# Edits to a minibinder against a Gemella aldolase

A leucine at the end of a short helix lies amid the site studied here on 7,8-dihydroneopterin aldolase from Gemella, with strands to one side and a long, proline-containing loop to the other. The binder is a helical minibinder of 68 residues. However plausible they look, all structures and binding effects described here are computed, not measured.

Target sequence: METKLFIDGLEVFSNHGLFAEEKKLGQKFIFDIECLVDYSRAIVSDEMVDSVSYADIADVIYKTSIENTFNLLERLAGEVVKNIFNTFPEVKEIKLAINKPAAPIKYHFKECGVKLLITRKEYESL

Starting binder: NSIRKFFYKIFGDNKDYLIFHLKKQIDSVTFGIRTLADIGDDKAKKEIKEWKKILKELEELLEEVKNR

Here is the predicted structure of the unmutated complex.
């Protein structure tokens, strides 16, 4: 049995960006996260101690985004990965997407951003 | 106006790009104001006043571009 937690479309207003105007103006960032967590026991026990709270995962993402100002979404993604793995030892793998809907690029687009998939073992070898 | 300069610097005088990206930024700032309103302390209330000024500038620029 493979068990995962997820949040799609977590919206956080932050000041990440390469342009000084982005850092001053800020913009909305949208996080999609999927965490591999063995909560197979919680399926039967109905106990929160046998799982991980997706509310707590959302709090870590929120704090990571508002407490930092990065140039690159890749750097933000790395810090989110770091803070999730360090806060929740039960998390074995993270799939993360960060969407930047107001990205100041001279094109029309539906979505743009960064995506990563990383295991805890891969993170620990960085 | 630094907002006006930034948008024209990135998007030029392209009406469609300016409208598209101004709408994106307005949505972002509107969301940011809502988040601060949920916090609700005196610091957040002061910040909301500043962000509402920025929102008004963005909305005025959008309307100006639409009317060209």
């Amino acid at each position: 049995m493979e068990t995962k937690l997820f949040i799609d479309g977590l919206e956080v207003f932050s000041n990440h960006g390469l342009f000084a105007e982005e850092k001053k103006l800020g913009q909305k960032f949208i996080f999609d996260i999927e965490c591999l967590v063995d909560y197979s026991r919680a399926i039967v026990s109905d106990e929160m101690v046998d799982s991980v709270s997706y509310a707590d995962i959302a709090d870590v993402i929120y704090k990571t985004s508002i407490e930092n100002t990065f140039n690159l979404l890749e750097r933000l993604a790395g810090e989110v990965v770091k803070n999730i793995f360090n806060t929740f030892p039960e998390v074995k793998e993270i799939k993360l997407a960060i969407n930047k809907p107001a990205a100041p690029i001279k094109y029309h687009f539906k979505e743009c951003g960064v995506k990563l998939l990383i295991t805890r073992k891969e993170y620990e070898s960085l | 106006n630094s907002i006006r300069k930034f948008f024209y610097k990135i998007f030029g005088d392209n009406k469609d790009y300016l409208i598209f990206h101004l709408k994106k930024q307005i949505d972002s700032v509107t969301f940011g104001i809502r988040t601060l309103a949920d916090i609700g302390d005196d610091k957040a209330k002061k910040e909301i006043k500043e962000w509402k000024k920025i929102l008004k500038e963005l909305e005025e620029l959008l309307e100006e571009v639409k009317n060209r």

Each mutant is made from, and compared with, the working design, meaning the best one so far.

## 1. F6->I

Binder F6, in helix 1, rests against target F19, E21 and P104. With isoleucine there, the mutant ranks far worse and is dropped. I6 touches target E21 and L25 but misses F19 and P104, and binder I3 and I10 lose contacts too. The shorter, branched side chain probably cannot span the gap that the ring fills.

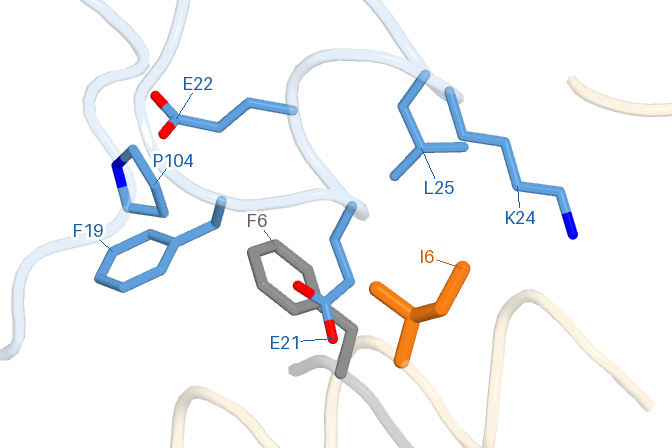
F6->I near target F19, E21, L25 and P104, with the old side chain gray, the new one orange and target residues blue. Only one of the repeated predictions is pictured each time, with dashes for its possible hydrogen bonds; some don't hold up in repeat predictions, and the text doesn't count them.

## 2. F31->W

In helix 2, binder F31 covers target strand residues E11, V12, F13 and K28. Tryptophan ranks worse and is not kept. It retains those neighbors and hydrogen bonds to E11, but the salt bridge from binder D27 to target K28 disappears, suggesting that the larger ring disturbs the lysine.

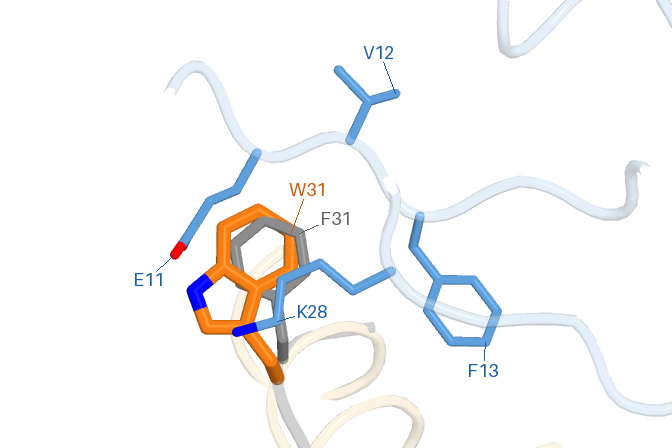
F31->W beside target E11, V12, F13 and K28.

## 3. H21->F

Binder H21, in helix 2, hydrogen bonds to the backbone of target loop residues I105 and Y107 and touches F109. The edit ranks worse, so histidine stays. Phenylalanine lies against target A103, I105, Y107 and F109, but has no ring nitrogens to bond with the backbone. Nonpolar contact appears to be a poor substitute.

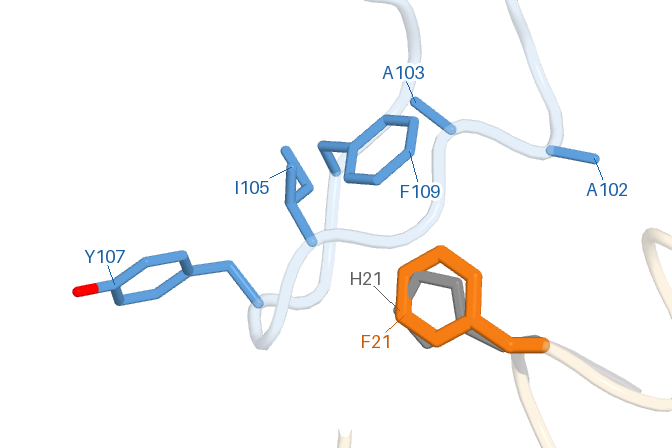
H21->F among target A103, I105, Y107 and F109.

## 4. F31->N

A small amide replaces the binder ring lying across target E11, V12, F13 and K28. This mutant ranks worse and is set aside. N31 reaches only K28. Binder S28 and V29 now meet target F13, but apparently do not make up for the lost hydrophobic cover.

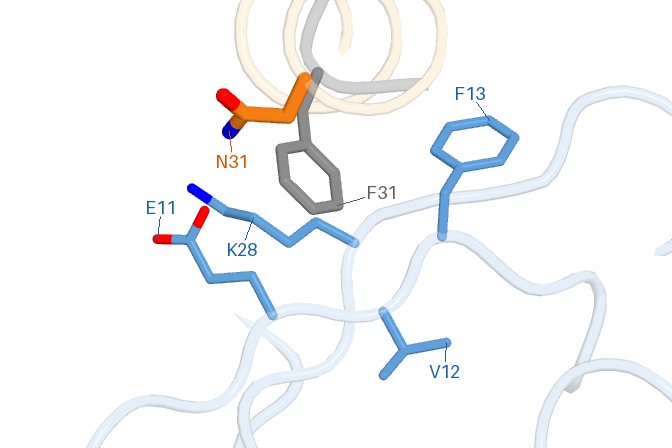
F31->N with target E11, V12, F13 and K28.

## 5. D16->N

Binder D16, in helix 2, only grazes target H108. The ranking hardly moves with asparagine, and D16 remains. N16 is just as loosely associated with H108, so the negative charge seems to matter little.

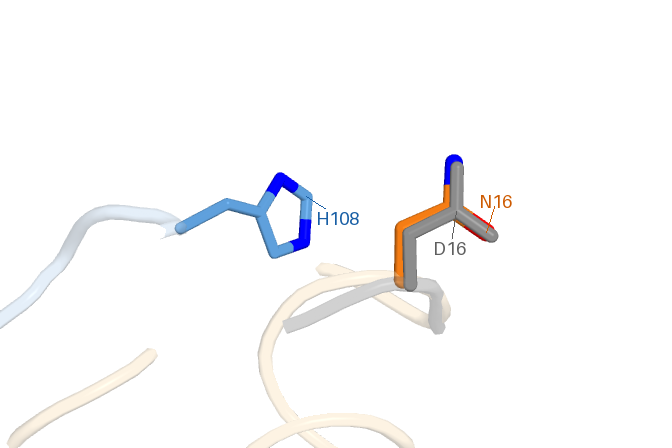
D16->N next to target H108.

## 6. I3->L/H21->W/F31->D

Binder I3 touches target L25, H21 bonds to the target loop backbone, and F31 covers the target strands. Changed together, they give a mutant that ranks far worse, and none of the edits is kept.

L3 still meets target L25. W21 trades the bonds to target I105 and Y107 for one to the A102 backbone, and leans on L25 and P104. D31 forms a salt bridge with target K28 but sits near the like-charged E11. The lost loop bonds and the repulsion are both plausible causes, though their shares cannot be separated.

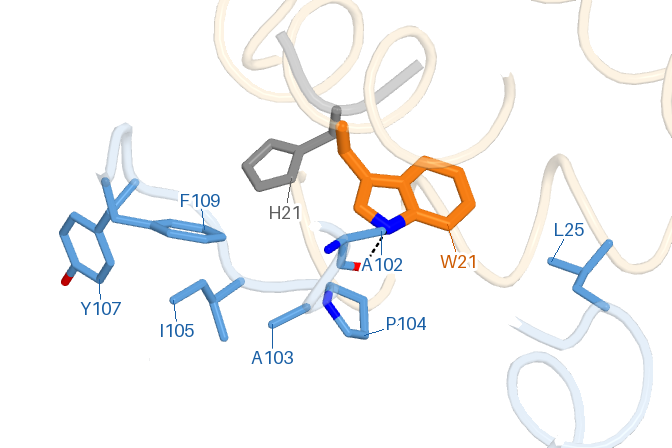
H21->W amid target L25, A102, P104, I105 and Y107.

## 7. F11->E

Binder F11, in helix 1, lies along target P104, I105 and K106. Glutamate ranks worse, leaving the working design unchanged. E11 scarcely reaches these residues and makes no salt bridge with K106. This stretch of loop seems to favor a nonpolar partner despite its lysine.

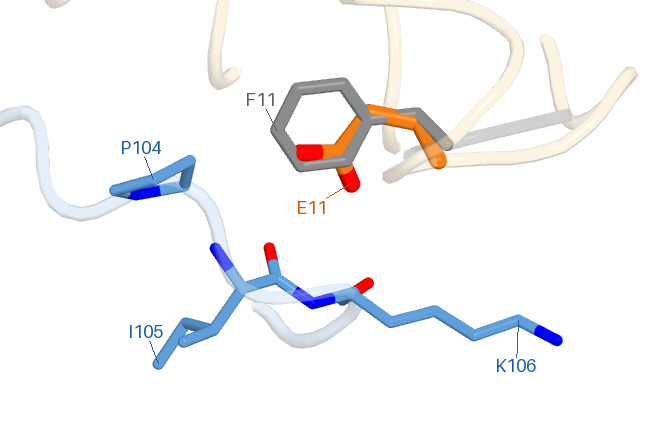
F11->E by target P104, I105 and K106.

## 8. S28->M

Binder S28, in helix 2, sits against target Q27 and K28 and hydrogen bonds to the K28 backbone. The methionine mutant ranks far worse and is discarded. M28 extends to target A102 but loses the backbone bond, and binder D27 loses its salt bridge. New loop bonds from binder Y17 and K24 evidently do not compensate. A long nonpolar side chain is probably ill suited to this close polar contact.

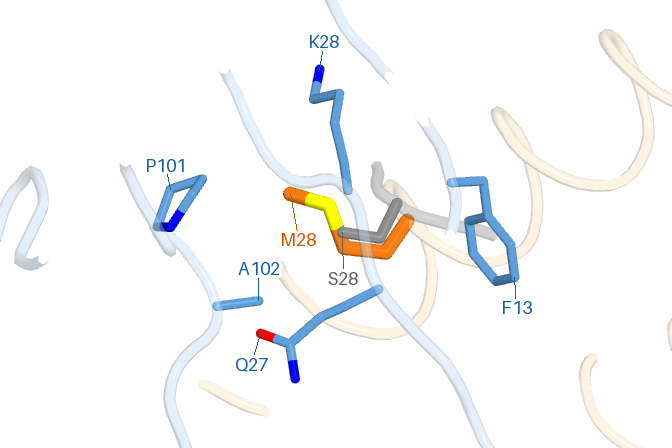
S28->M near target Q27, K28 and A102.

## 9. F31->I

Isoleucine takes the place of the binder ring over target E11, V12, F13 and K28. The two designs rank about equally, and F31 is retained. I31 touches only E11 and K28, while binder S28 and V29 pick up target F13. The same shift occurs with asparagine, so isoleucine's hydrophobic bulk may be why it is tolerated.

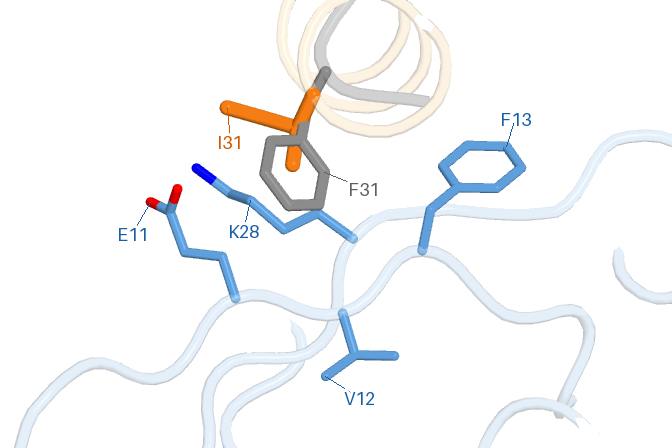
F31->I against target E11, V12, F13 and K28.

## 10. S2->W

At the start of helix 1, binder S2 makes only marginal contact with target K24. Tryptophan ranks better and enters the working design. W2 spreads over target E21, K24 and L25, and probably helps by burying the leucine and the aliphatic parts of its charged neighbors. Binder F6 also gains contact with L25, while W51 loses it. A salt bridge forms between binder K9 and target E21, but it also appears in mutants that rank worse, so it is a less likely explanation.

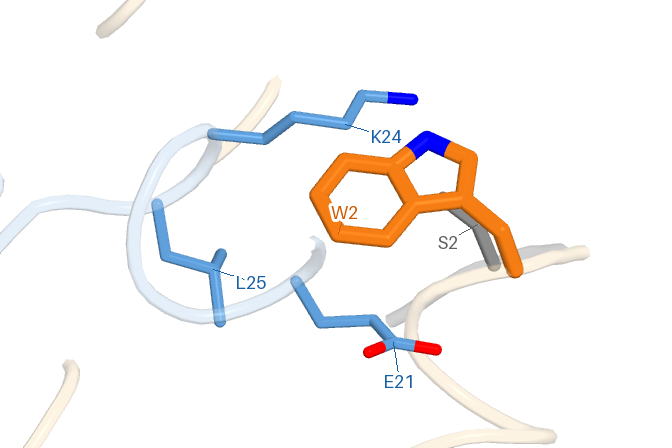
S2->W alongside target E21, K24 and L25.

## 11. Y17->R/F31->V/W51->Y

Binder Y17 lies against target K106, Y107 and H108, F31 covers the strands, and W51, in helix 3, touches target F13. The combination ranks better, and all three edits are carried forward.

R17 touches target K106 and hydrogen bonds to its backbone. Y51 keeps the F13 contact and adds a hydrogen bond to target N15, whereas V31 reaches only target K28. The new polar contacts may outweigh the reduced cover, but this mutant alone cannot assign credit.

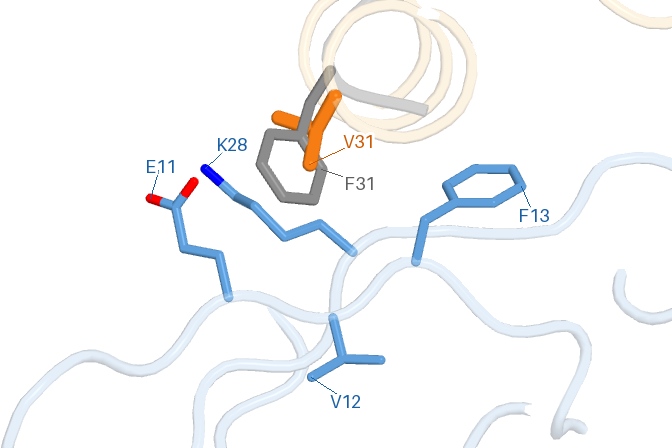
F31->V facing target E11, V12, F13 and K28.

## 12. V31->F

Binder V31, which touches only target K28, is returned to phenylalanine. The result ranks better and becomes the working design. F31 again covers target E11, V12, F13 and K28, a patch for which valine is probably too small. The previous gain therefore seems to come from R17, Y51 or both, in spite of the valine.

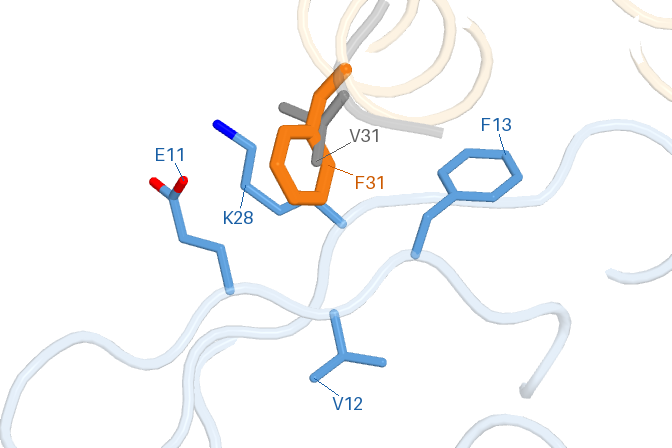
V31->F over target E11, V12, F13 and K28.

## 13. D16->Y

Binder D16, at the fringe of target H108, is exchanged for an aromatic residue. No clear change in rank follows, and the edit is not adopted. Y16 does settle against H108, and binder K24 bonds to the backbone of target P101. These added contacts bring no evident benefit, perhaps because position 16 is peripheral.

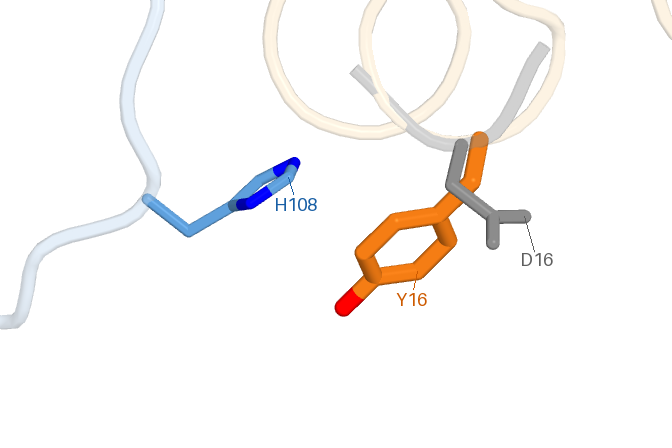
D16->Y beside target H108.

## 14. F6->I

With W2 now nearby, binder F6 touches target F19, E21, L25 and P104. Isoleucine again ranks far worse, and F6 stays. I6 holds on to E21 alone, and binder I10 loses target F19. Both tests of this edit give up F19, which supports the idea that the ring's reach is needed.

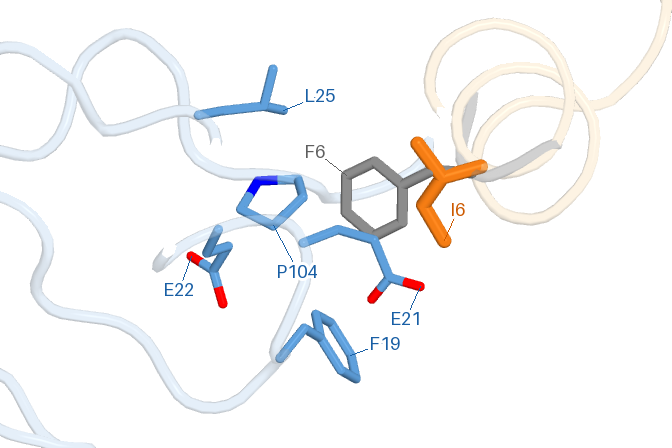
F6->I among target F19, E21, L25 and P104.

## 15. S28->D

Binder S28 still contacts target Q27 and K28 and bonds to the K28 backbone. Aspartate ranks about level with serine, which is kept. D28 preserves these contacts, including the hydrogen bond. Set beside the methionine result, this suggests that the position calls for a short side chain able to bond to the backbone.

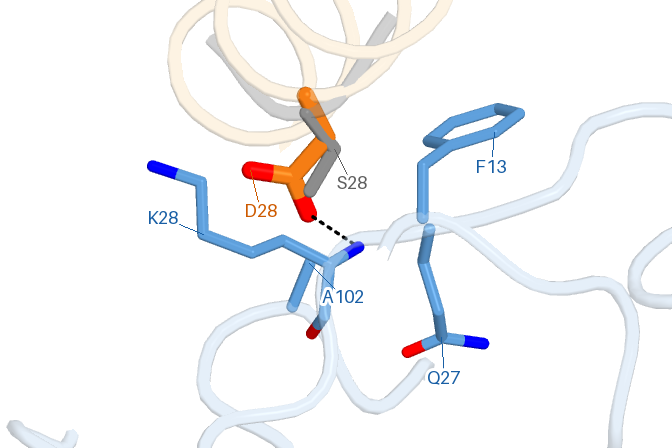
S28->D near target F13, Q27, K28 and A102.

## 16. I10->V

Binder I10, in helix 1, meets target F19, P104 and I105. Shortening it to valine leaves the ranking essentially unchanged, and I10 remains. V10 loses I105 but keeps F19 and P104, which may be the more useful contacts.

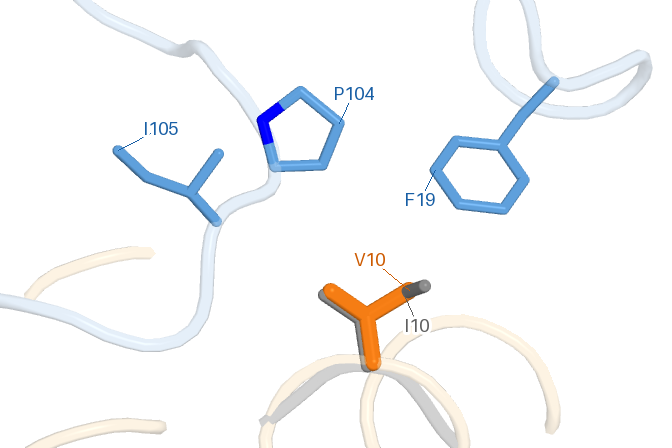
I10->V with target F19, P104 and I105.

## 17. V29->L

Binder V29, in helix 2, just brushes target F13 and L25. The leucine mutant ranks about the same and is not taken forward. L29 reaches F13, but binder I3 and I54 both lose contact with target L25, so the gain and losses may cancel.

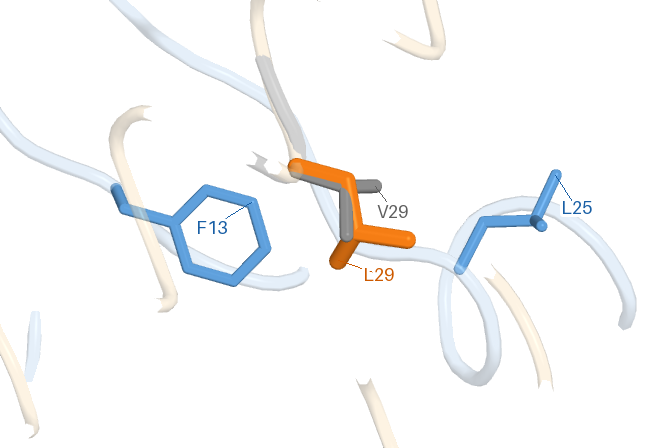
V29->L near target F13 and L25.

## 18. R17->E/G32->W/Y51->S

Binder R17 bonds to the backbone of target K106, G32 hardly reaches target F13, and Y51 engages target F13 and N15. This mutant ranks worse, so the working design stands.

E17 hydrogen bonds instead to target H108 and the Y107 backbone, and W32 rests on target F13. S51 has no lasting contact with the target, and binder I54 loses target L25. Disengagement of helix 3 could explain the decline, although no edit is tested alone.

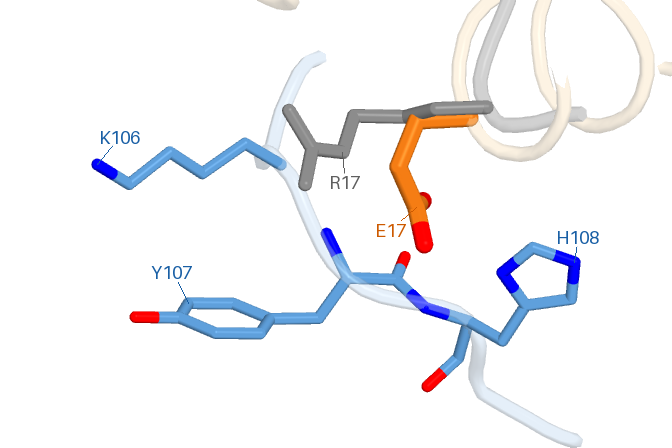
R17->E beside target K106, Y107 and H108.

## The final design and what the target favors

The best design is mutant 12, which carries S2->W/Y17->R/W51->Y relative to the start. It ranks far better than the starting binder, and its interface is predicted with confidence.

Final binder: NWIRKFFYKIFGDNKDRLIFHLKKQIDSVTFGIRTLADIGDDKAKKEIKEYKKILKELEELLEEVKNR

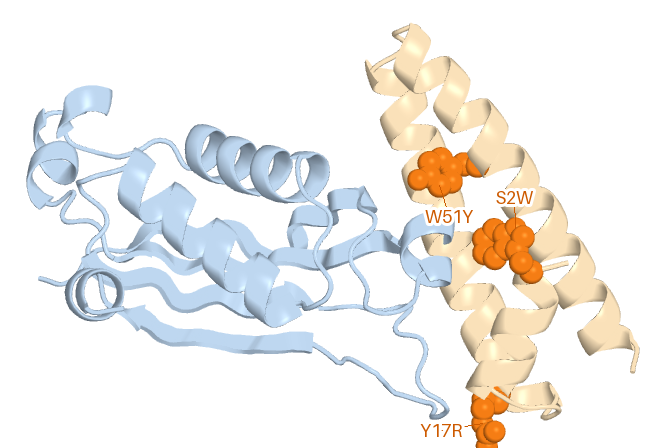
The whole final complex, with the target pale blue, the binder pale orange and the side chains that differ from the start as orange spheres.

The predictions favor a broad nonpolar face on binder helix 1. W2 covers the target helix around L25, F6 bridges target F19 and P104, and F11 lies along target P104 to K106. Binder position 10 accepts either isoleucine or valine.

On helix 2, they favor side chains that bond to the target's backbone: histidine at 21 for target I105 and Y107, and serine or aspartate at 28 for target K28. The salt bridge from binder D27 may help too, though D27 itself is never edited. Position 31 does best with a hydrophobic residue sized to the target strands, with isoleucine about matching phenylalanine. R17 and helix 3's Y51 are favored as a pair, their separate contributions unknown, while positions 16 and 29 are indifferent to the edits tried.

For predicted binding, the changes to avoid in the binder are trading the ring at 6 for a shorter branched chain, placing an acid at 11, removing the backbone bonds at 21 or 28, and making 31 polar, as small as valine or as large as tryptophan.